# Shaping a minibinder against a RelE/ParE family toxin

We begin with a helical minibinder of 93 residues, modelled against a type II toxin-antitoxin system RelE/ParE family toxin from Oxalobacteraceae. All the structures and binding effects here were computed, not measured.

Starting design: SEEEEFLRRARAIYAEFREELRRVMGDYAALRAFKPRLLAVIAAIKAEAERKGLDSEEARQIKQKFDEMALLVVLLLQRLRREGGISEDDDDQ

Target: MARLVVLKSAAADFKELRSDFQARHAAAPCEQFTSDFRQLFADLKAYPDGGAPIEAARDLGLDVRQRLCHDIRVVYHHDRAHGIVYIRMFLPTRRDFLSHLTARILRPDF

The predicted pose of the binder on its target:
């Protein structure tokens, strides 16, 4: 079972997306949202290779994968050498992945 | 310390590569030439960290930032090839 680490920027993404979901939905769907992501994180710890690989990362020797939950793309890296799953990004599926990654990397670190 | 010096250098190199990437990201030929230089630096940084036993969270974070930049470069090249009608065979070499 792998250890799960959520990067700071990914945690911030998730908080914003959860808040947006809560603003649009009643309590029961919000409870289901929370439960579904808790289960997804448990699944990633037990089966880190269960997500769909990002083929571009394979050329780099990186095991970067994605899972979908509530129309949110969860992008993660499996560090096999250390037994760690790093959650790198949470992104609505309607957002362009490359544009989002570009903005993230080229933004000043401040 | 040895780790502090490593992190300072790695962060400075990252900033330099980020600024160059900003300049070349829309130019396929320049971006194609940028990629192998980035990959060489990533390999060198990882090898130095391994040799020196640098495995702190901060050392892992800077290596992950470099990996993320490499992923962006590959995706940008794929996007530009598709939009320009450039064959992947033309990239071979």
């Amino acid at each position: 079972m792998a250890r799960l680490v959520v990067l700071k920027s990914a945690a911030a993404d998730f908080k914003e997306l959860r808040s947006d979901f809560q603003a649009r939905h009643a309590a029961a769907p919000c409870e289901q949202f929370t439960s579904d992501f808790r289960q997804l994180f448990a699944d990633l710890k037990a089966y880190p290779d269960g997500g769909a690989p990002i083929e571009a990362a394979r050329d780099l020797g990186l095991d970067v994968r994605q899972r979908l939950c509530h129309d949110i793309r969860v992008v993660y890296h499996h560090d096999r050498a250390h037994g760690i799953v790093y959650i790198r990004m949470f992104l609505p599926t309607r957002r362009d992945f490359l544009s989002h990654l570009t903005a993230r990397i080229l933004r000043p670190d401040f | 310390s040895e780790e502090e010096e490593f992190l300072r250098r790695a962060r400075a190199i990252y900033a330099e590569f980020r600024e160059e990437l900003r300049r070349v990201m829309g130019d396929y030929a320049a971006l194609r030439a940028f990629k192998p230089r980035l990959l060489a630096v990533i390999a060198a940084i990882k090898a130095e960290a391994e040799r020196k036993g640098l495995d702190s969270e901060e050392a892992r974070q800077i290596k992950q930032k470099f990996d993320e930049m490499a992923l962006l470069v590959v995706l940008l090249l794929q996007r530009l090839r598709r939009e320009g009608g450039i064959s992947e065979d033309d990239d071979d070499q």

The binder's third helix supplied most of the interface. Its L71, L72, L75 and L76 lay against a nonpolar surface formed by target A56, A57, F97, L98, L101 and I105, with salt bridges nearby. The first helix gathered around target L106, and the second reached target L60.

## 1. E68→I/L72→F/L76→I

In the third helix, E68 paired with target R104 and touched L101 and I105. Binder L72 met target L101, T102 and I105, and binder L76 met target L98.

Predicted affinity was severely compromised, so the start remained the working design. F72 reached toward target M89 and F110, but I68 made only glancing contacts, the pose shifted, and the first helix lost packing against target L106. Extra bulk at 72 may have contributed, though the substitutions cannot be separated here.

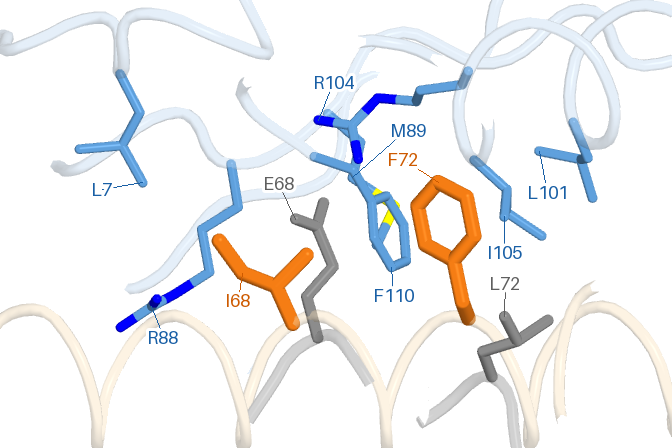
L72→F and E68→I beside target R88, M89, L101, R104 and I105, with old side chains gray, new ones orange and target residues blue. Only one of the repeated predictions is pictured each time, with dashes for its possible hydrogen bonds; the text goes by what most predictions agree on, which may be fewer bonds.

## 2. Q64→F

Q64, in the third helix, rested against target Y86 and hydrogen-bonded through its backbone to target R88.

According to the structural model, Q64→F increased binding, and it entered the working design. The ring kept the contact with target Y86 and added L7 and H77. A flat, nonpolar side chain probably covered this partly aromatic patch better than an amide could.

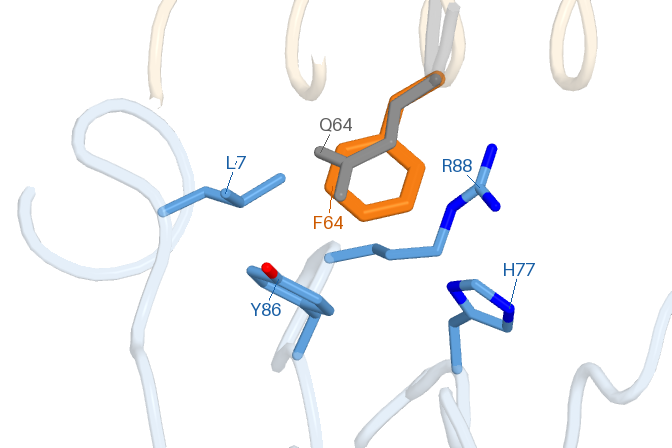
Q64→F among target L7, H77, Y86 and R88.

## 3. Q61→E/D67→E/Q78→R

Along the third helix, Q61 had no steady partner, D67 touched target L62, and Q78 grazed target A56.

Predicted binding surpassed that of the working design, and all three substitutions were carried forward. E67 formed a salt bridge with target R88, R78 paired with target E55 and D59, and E61 brushed target L7, K8 and S9. Better charge matching is a plausible reason, although no single substitution can take the credit.

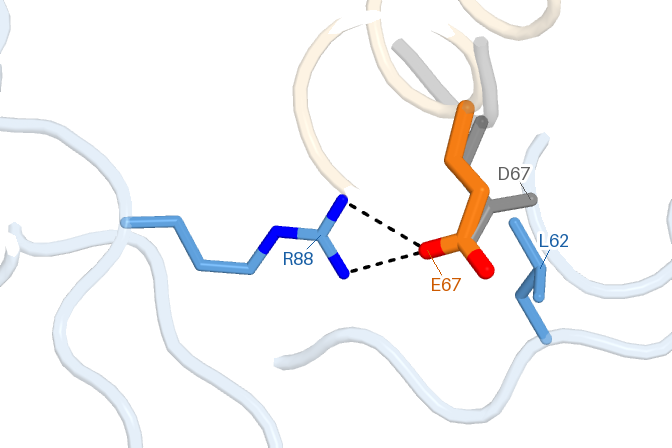
D67→E beside target L62 and R88.

## 4. L72→W

Binder L72 sat against L101, T102 and I105 on a target helix.

Under L72→W, the modelled interface became weaker, and leucine stayed. Tryptophan traded target T102 for R104, while binder L21, M69 and R78 lost contacts with target L106, I105 and E55, respectively. The large ring probably crowded a closely fitted site.

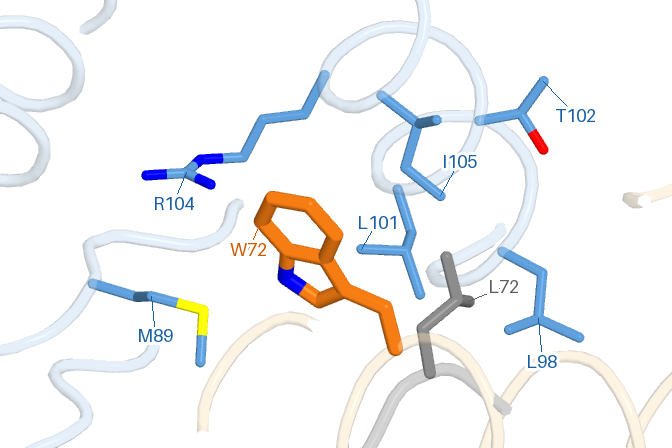
L72→W near target L101, T102, R104 and I105.

## 5. L21→F

L21, in the first helix, leaned on target L106.

This design was predicted to bring essentially no change from the working design and was not kept. Phenylalanine added target T102 and I105, but the pose shifted and binder R22 lost its hydrogen bond to the backbone of target L106. Gains and losses may have cancelled.

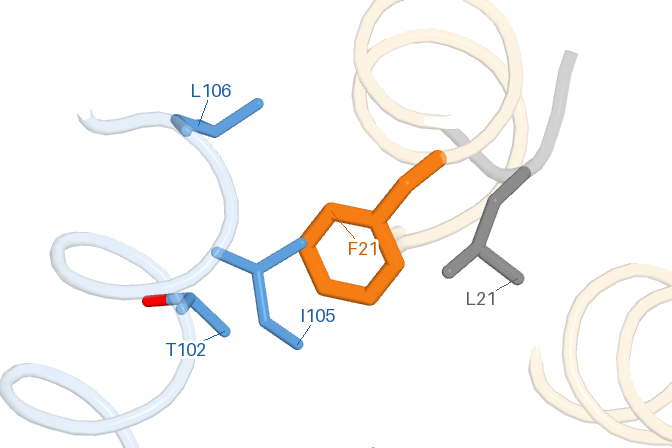
L21→F beside target T102, I105 and L106.

## 6. V74→K

V74, in the third helix, made a nonpolar contact with target L60.

Predicted affinity for V74→K was compromised, so valine remained. Lysine touched target A56 and paired with D59, but binder R78 lost target E55 and A56, and binder A70 lost target L60. The new positive charge may have competed with R78 for the same acidic patch.

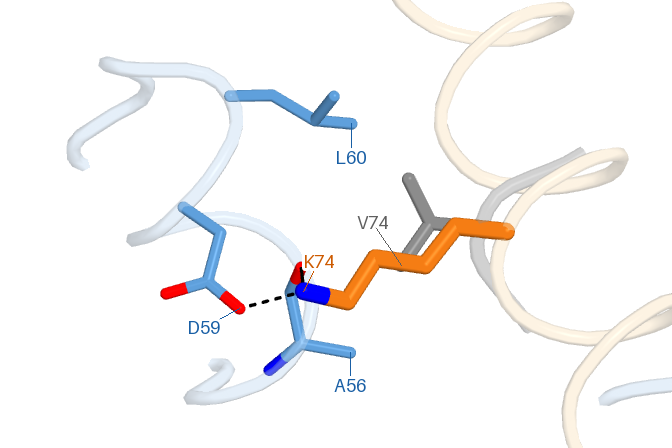
V74→K beside target A56, D59 and L60.

## 7. R18→Y/A70→M/V74→N

R18, in the first helix, touched target L106 and P108 and paired with D109. Binder A70 and V74 both met target L60.

The model indicated decreased binding, and the set was dropped. Y18 lay against target I105 and L106 without the salt bridge, M70 stayed on target L60, and N74 hydrogen-bonded to target D59 and the A56 backbone. Losing either the charge at 18 or the nonpolar contact at 74 could have been responsible.

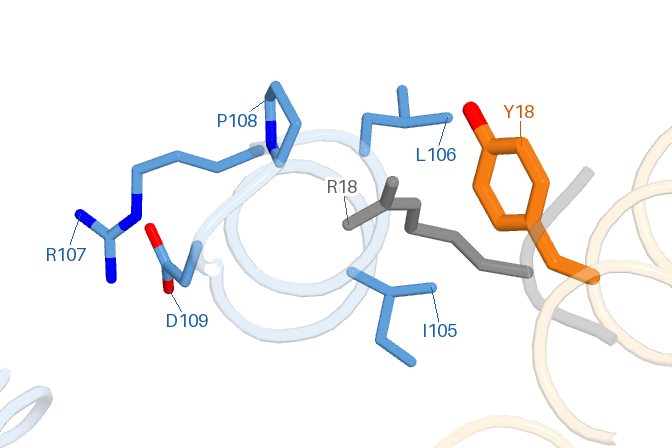
R18→Y near target I105, L106, P108 and D109.

## 8. L39→I

L39, in the second helix, only skimmed target L60 in the working design.

Computed binding by the L39→I variant resembled that of the working design, which was retained. Isoleucine touched target L60 just as lightly, as might be expected of a conservative change at the rim. New contacts elsewhere with target F110 brought no clear benefit.

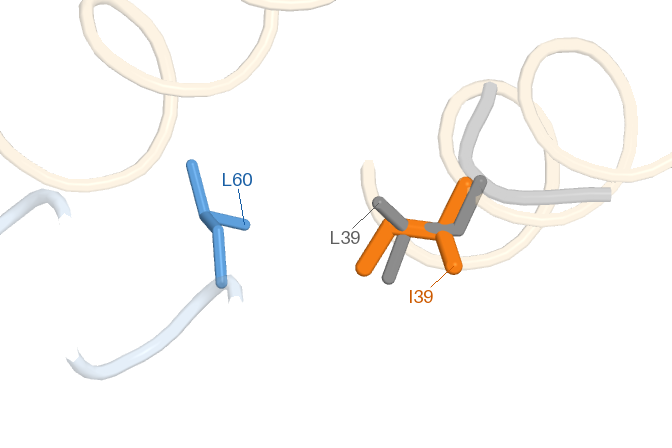
L39→I beside target L60.

## 9. E67→W

Binder E67 lay against target L62 and formed a salt bridge with target R88.

With E67→W, the predicted interface grew weaker, and glutamate stayed. Tryptophan spread across target L60, L62, V64 and R88, but the salt bridge vanished and binder F64 lost target H77. Broader coverage apparently could not replace the charge pair.

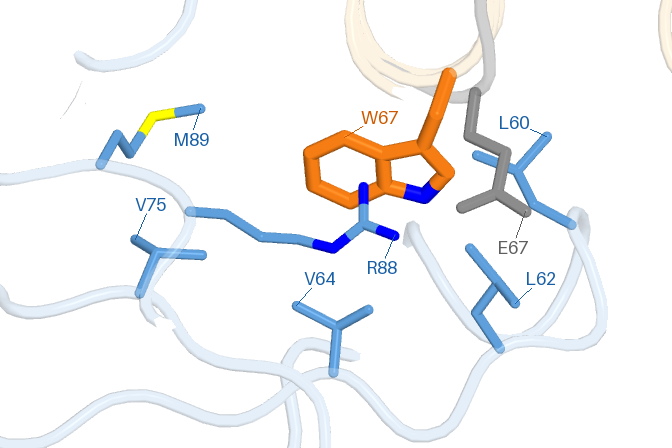
E67→W among target L60, L62, V64 and R88.

## 10. E68→Q

By now, binder E68 touched target R88 and M89 and formed salt bridges with R88 and R104.

The prediction showed no real change from the working design, so E68→Q was not adopted. Glutamine kept the packing and gave up the salt bridges. Those bridges therefore seemed to offer little net benefit, perhaps because removing water from a charge is costly.

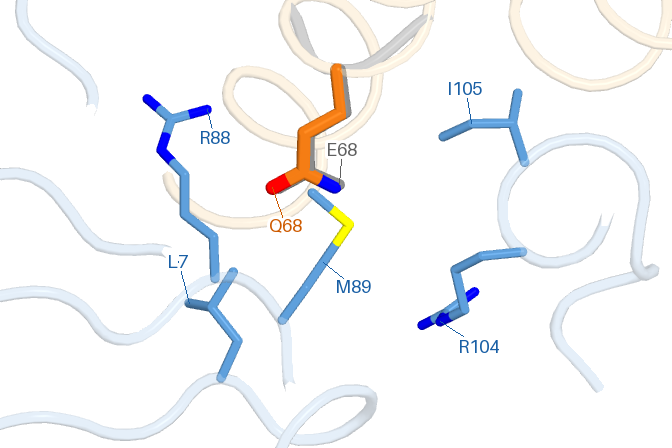
E68→Q near target R88, M89 and R104.

## 11. E68→D

The same glutamate, next to target R88, M89 and R104, was shortened by one carbon.

Predicted affinity improved, and E68→D joined the working design. Aspartate kept the bridge to target R88 and the contact with M89, while releasing R104. Binder K65 gained target F110, despite nearing the like charge of target R104, and binder L71 gained target I54. Since removing the charge had mattered little, the shorter side chain may simply have fitted better.

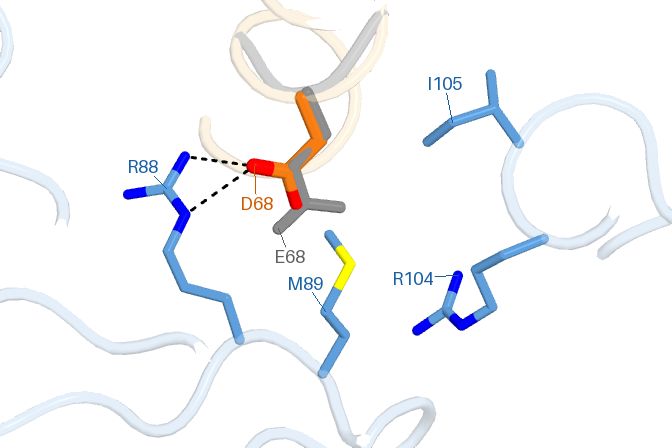
E68→D near target R88, M89, R104 and I105.

## 12. L21→Y

Binder L21 still rested on target L106.

In the structural model, L21→Y decreased binding and was set aside. Tyrosine met only that same residue, while binder E61 lost a hydrogen bond to target S9 and binder L71 lost target I54. Phenylalanine had been tolerated, which points to the hydroxyl, although the contacts do not show how it did harm.

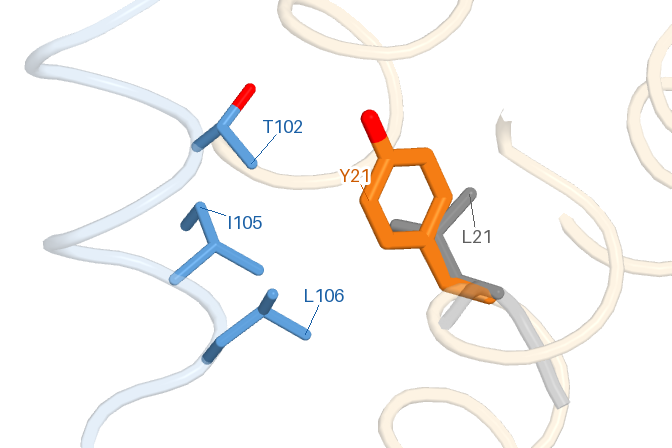
L21→Y beside target T102, I105 and L106.

## 13. E67→K

This substitution reversed the charge of binder E67, which touched target L62 and paired with R88.

Predicted binding trailed that of the working design, which kept its glutamate. Lysine preserved the contact with target L62 but lost the salt bridge, with no changes elsewhere. This is fairly direct evidence that an acid at 67 suited target R88.

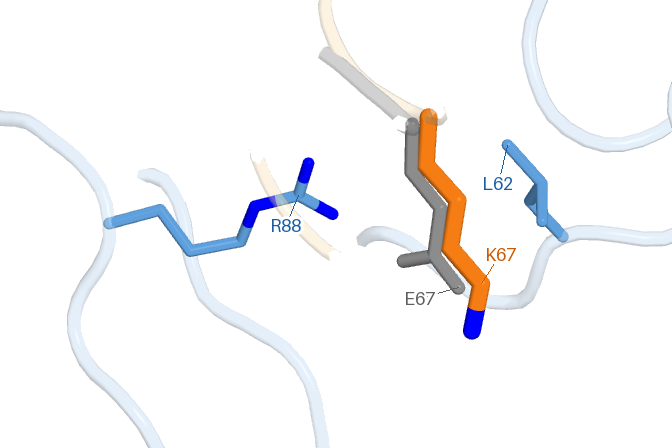
E67→K beside target L62 and R88.

## 14. L39→E

An acid replaced binder L39, which lightly brushed target L60.

Under L39→E, the computed interface became neither stronger nor weaker, and leucine was retained. Glutamate made the same marginal contact, suggesting that this position was too peripheral for its chemistry to matter much.

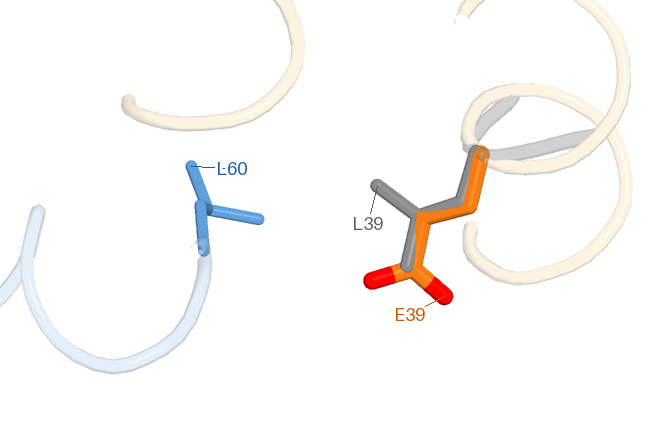
L39→E beside target L60.

## 15. I42→L

I42, in the second helix, had no lasting contact with the target.

This design came out level with the working design in predicted binding and was not taken up. Leucine found no steady partner either, so the interface probably felt little of the swap.

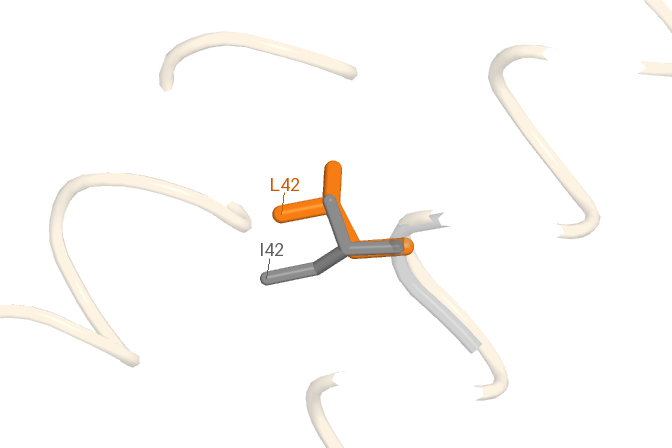
I42→L, with no target residue close enough to be drawn.

## 16. F64→R/M69→L/R78→Q

Binder F64 covered target L7, H77, Y86 and R88. Farther along the third helix, M69 touched target I105, and R78 met target A56 and paired with D59.

Predicted affinity suffered, and none of the substitutions was kept. R64 retained only target L7 and R88, L69 had no steady partner, and Q78 lacked the salt bridge. The pose also shifted, costing the first helix contacts with target L106. Any of these losses could have contributed.

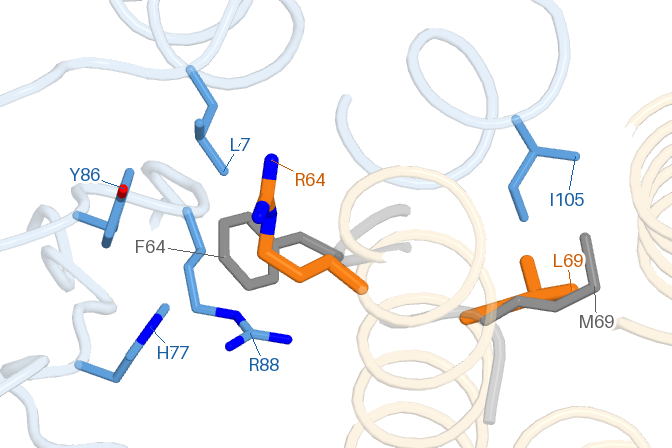
F64→R and M69→L near target L7, H77, Y86, R88 and I105.

## 17. R60→V/E67→Y/L72→Y

In the third helix, R60 hydrogen-bonded to target Y86, E67 met target L62 and R88, and L72 sat against target L101, T102 and I105.

According to the model, these substitutions sharply decreased binding, and the working design stood. Y72 gained a hydrogen bond to target T102, but V60 lost the one to target Y86, and Y67 could not form a salt bridge with target R88. The result echoed the single substitutions at 67 and 72, without revealing each position's share.

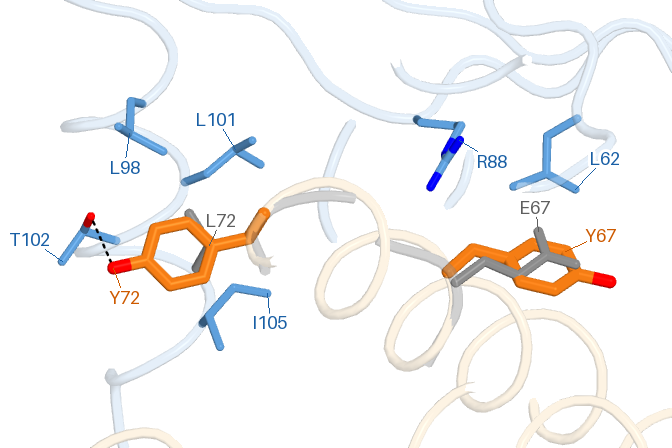
L72→Y and E67→Y near target L62, R88, L98, L101, T102 and I105.

## 18. F64→Y/R78→L/R79→Y

Binder F64 occupied the patch around target H77 and Y86. Binder R78 and R79 paired with target D59 and D96 and touched A56 and L98, respectively.

Modelled binding fell far behind that of the working design, and the set was discarded. Y64 hydrogen-bonded to target Y86 but lost H77, while L78 and Y79 offered packing without salt bridges. The pose shifted, and first-helix contacts with target L106 were lost. Removing the arginines may have loosened that end of the third helix, though their effect was not isolated.

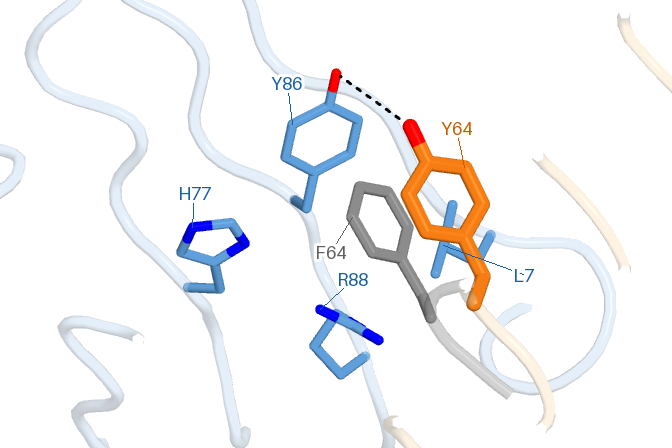
F64→Y among target L7, H77, Y86 and R88.

## 19. F64→Y/M69→Y/L76→P

Binder F64 touched target L7, H77, Y86 and R88, while binder M69 and L76 met target I105 and L98, respectively.

Under these substitutions, the predicted interface became much weaker, and the working design was unchanged. Y64 lost target L7, Y69 stayed on target I105, and P76 lost target L98 as the pose shifted. Proline cannot donate a backbone hydrogen bond and may have distorted the helix, but the tyrosines could also have contributed.

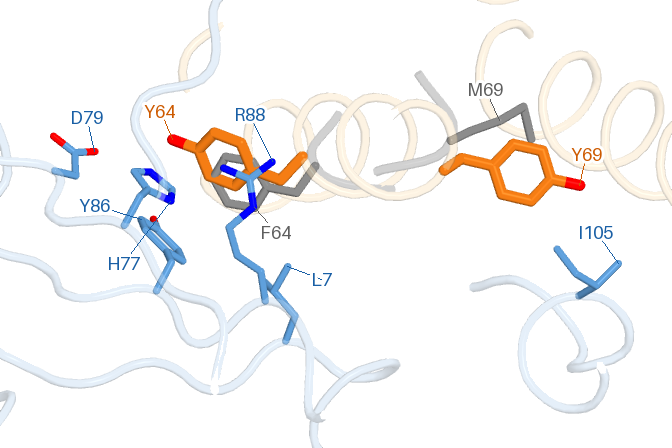
F64→Y and M69→Y near target L7, H77, Y86, R88 and I105.

## The final design and what the target wants

The best design overall was design 11, carrying Q61→E/Q64→F/D67→E/E68→D/Q78→R. Its predicted binding was far better than that of the start, and its interface was modelled with confidence.

Final design: SEEEEFLRRARAIYAEFREELRRVMGDYAALRAFKPRLLAVIAAIKAEAERKGLDSEEAREIKFKFEDMALLVVLLLRRLRREGGISEDDDDQ

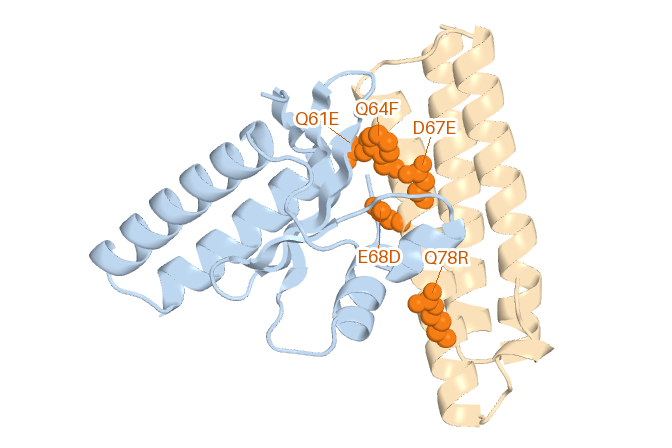
The final complex, with the target pale blue, the binder pale orange and the side chains that differ from the start as orange spheres.

The predictions favored a helix with an aliphatic core: binder L71, L72, L75 and L76 against target I54, A56 and the stretch from F97 to I105, with binder A70 and V74 over target L60. They preferred phenylalanine at binder position 64, against target L7, H77 and Y86. On the first helix, binder R18, L21, R22 and M25 surrounded target L106, and many poorer designs disturbed that cluster. Some of these residues, including L71 and L75, were never varied, so their importance is inferred from contacts alone.

Around the core, the predictions favored complementary charges of suitable length. Glutamate at 67 and the shorter aspartate at 68 faced target R88, while arginines at 18, 78 and 79 met target D109, D59 and D96. Binder positions 39 and 42 were indifferent to the substitutions tried.

Single substitutions argued against tryptophan at 72, tyrosine at 21, lysine at 74 and replacing the acid at 67 with lysine or tryptophan. Combined ones cautioned, less directly, against other aromatics at 72, polar groups at 64, proline at 76 and removing the flanking arginines. Above all, the predictions favored side chains that fitted their own patch of the target while preserving the pose and the pairing with target R88.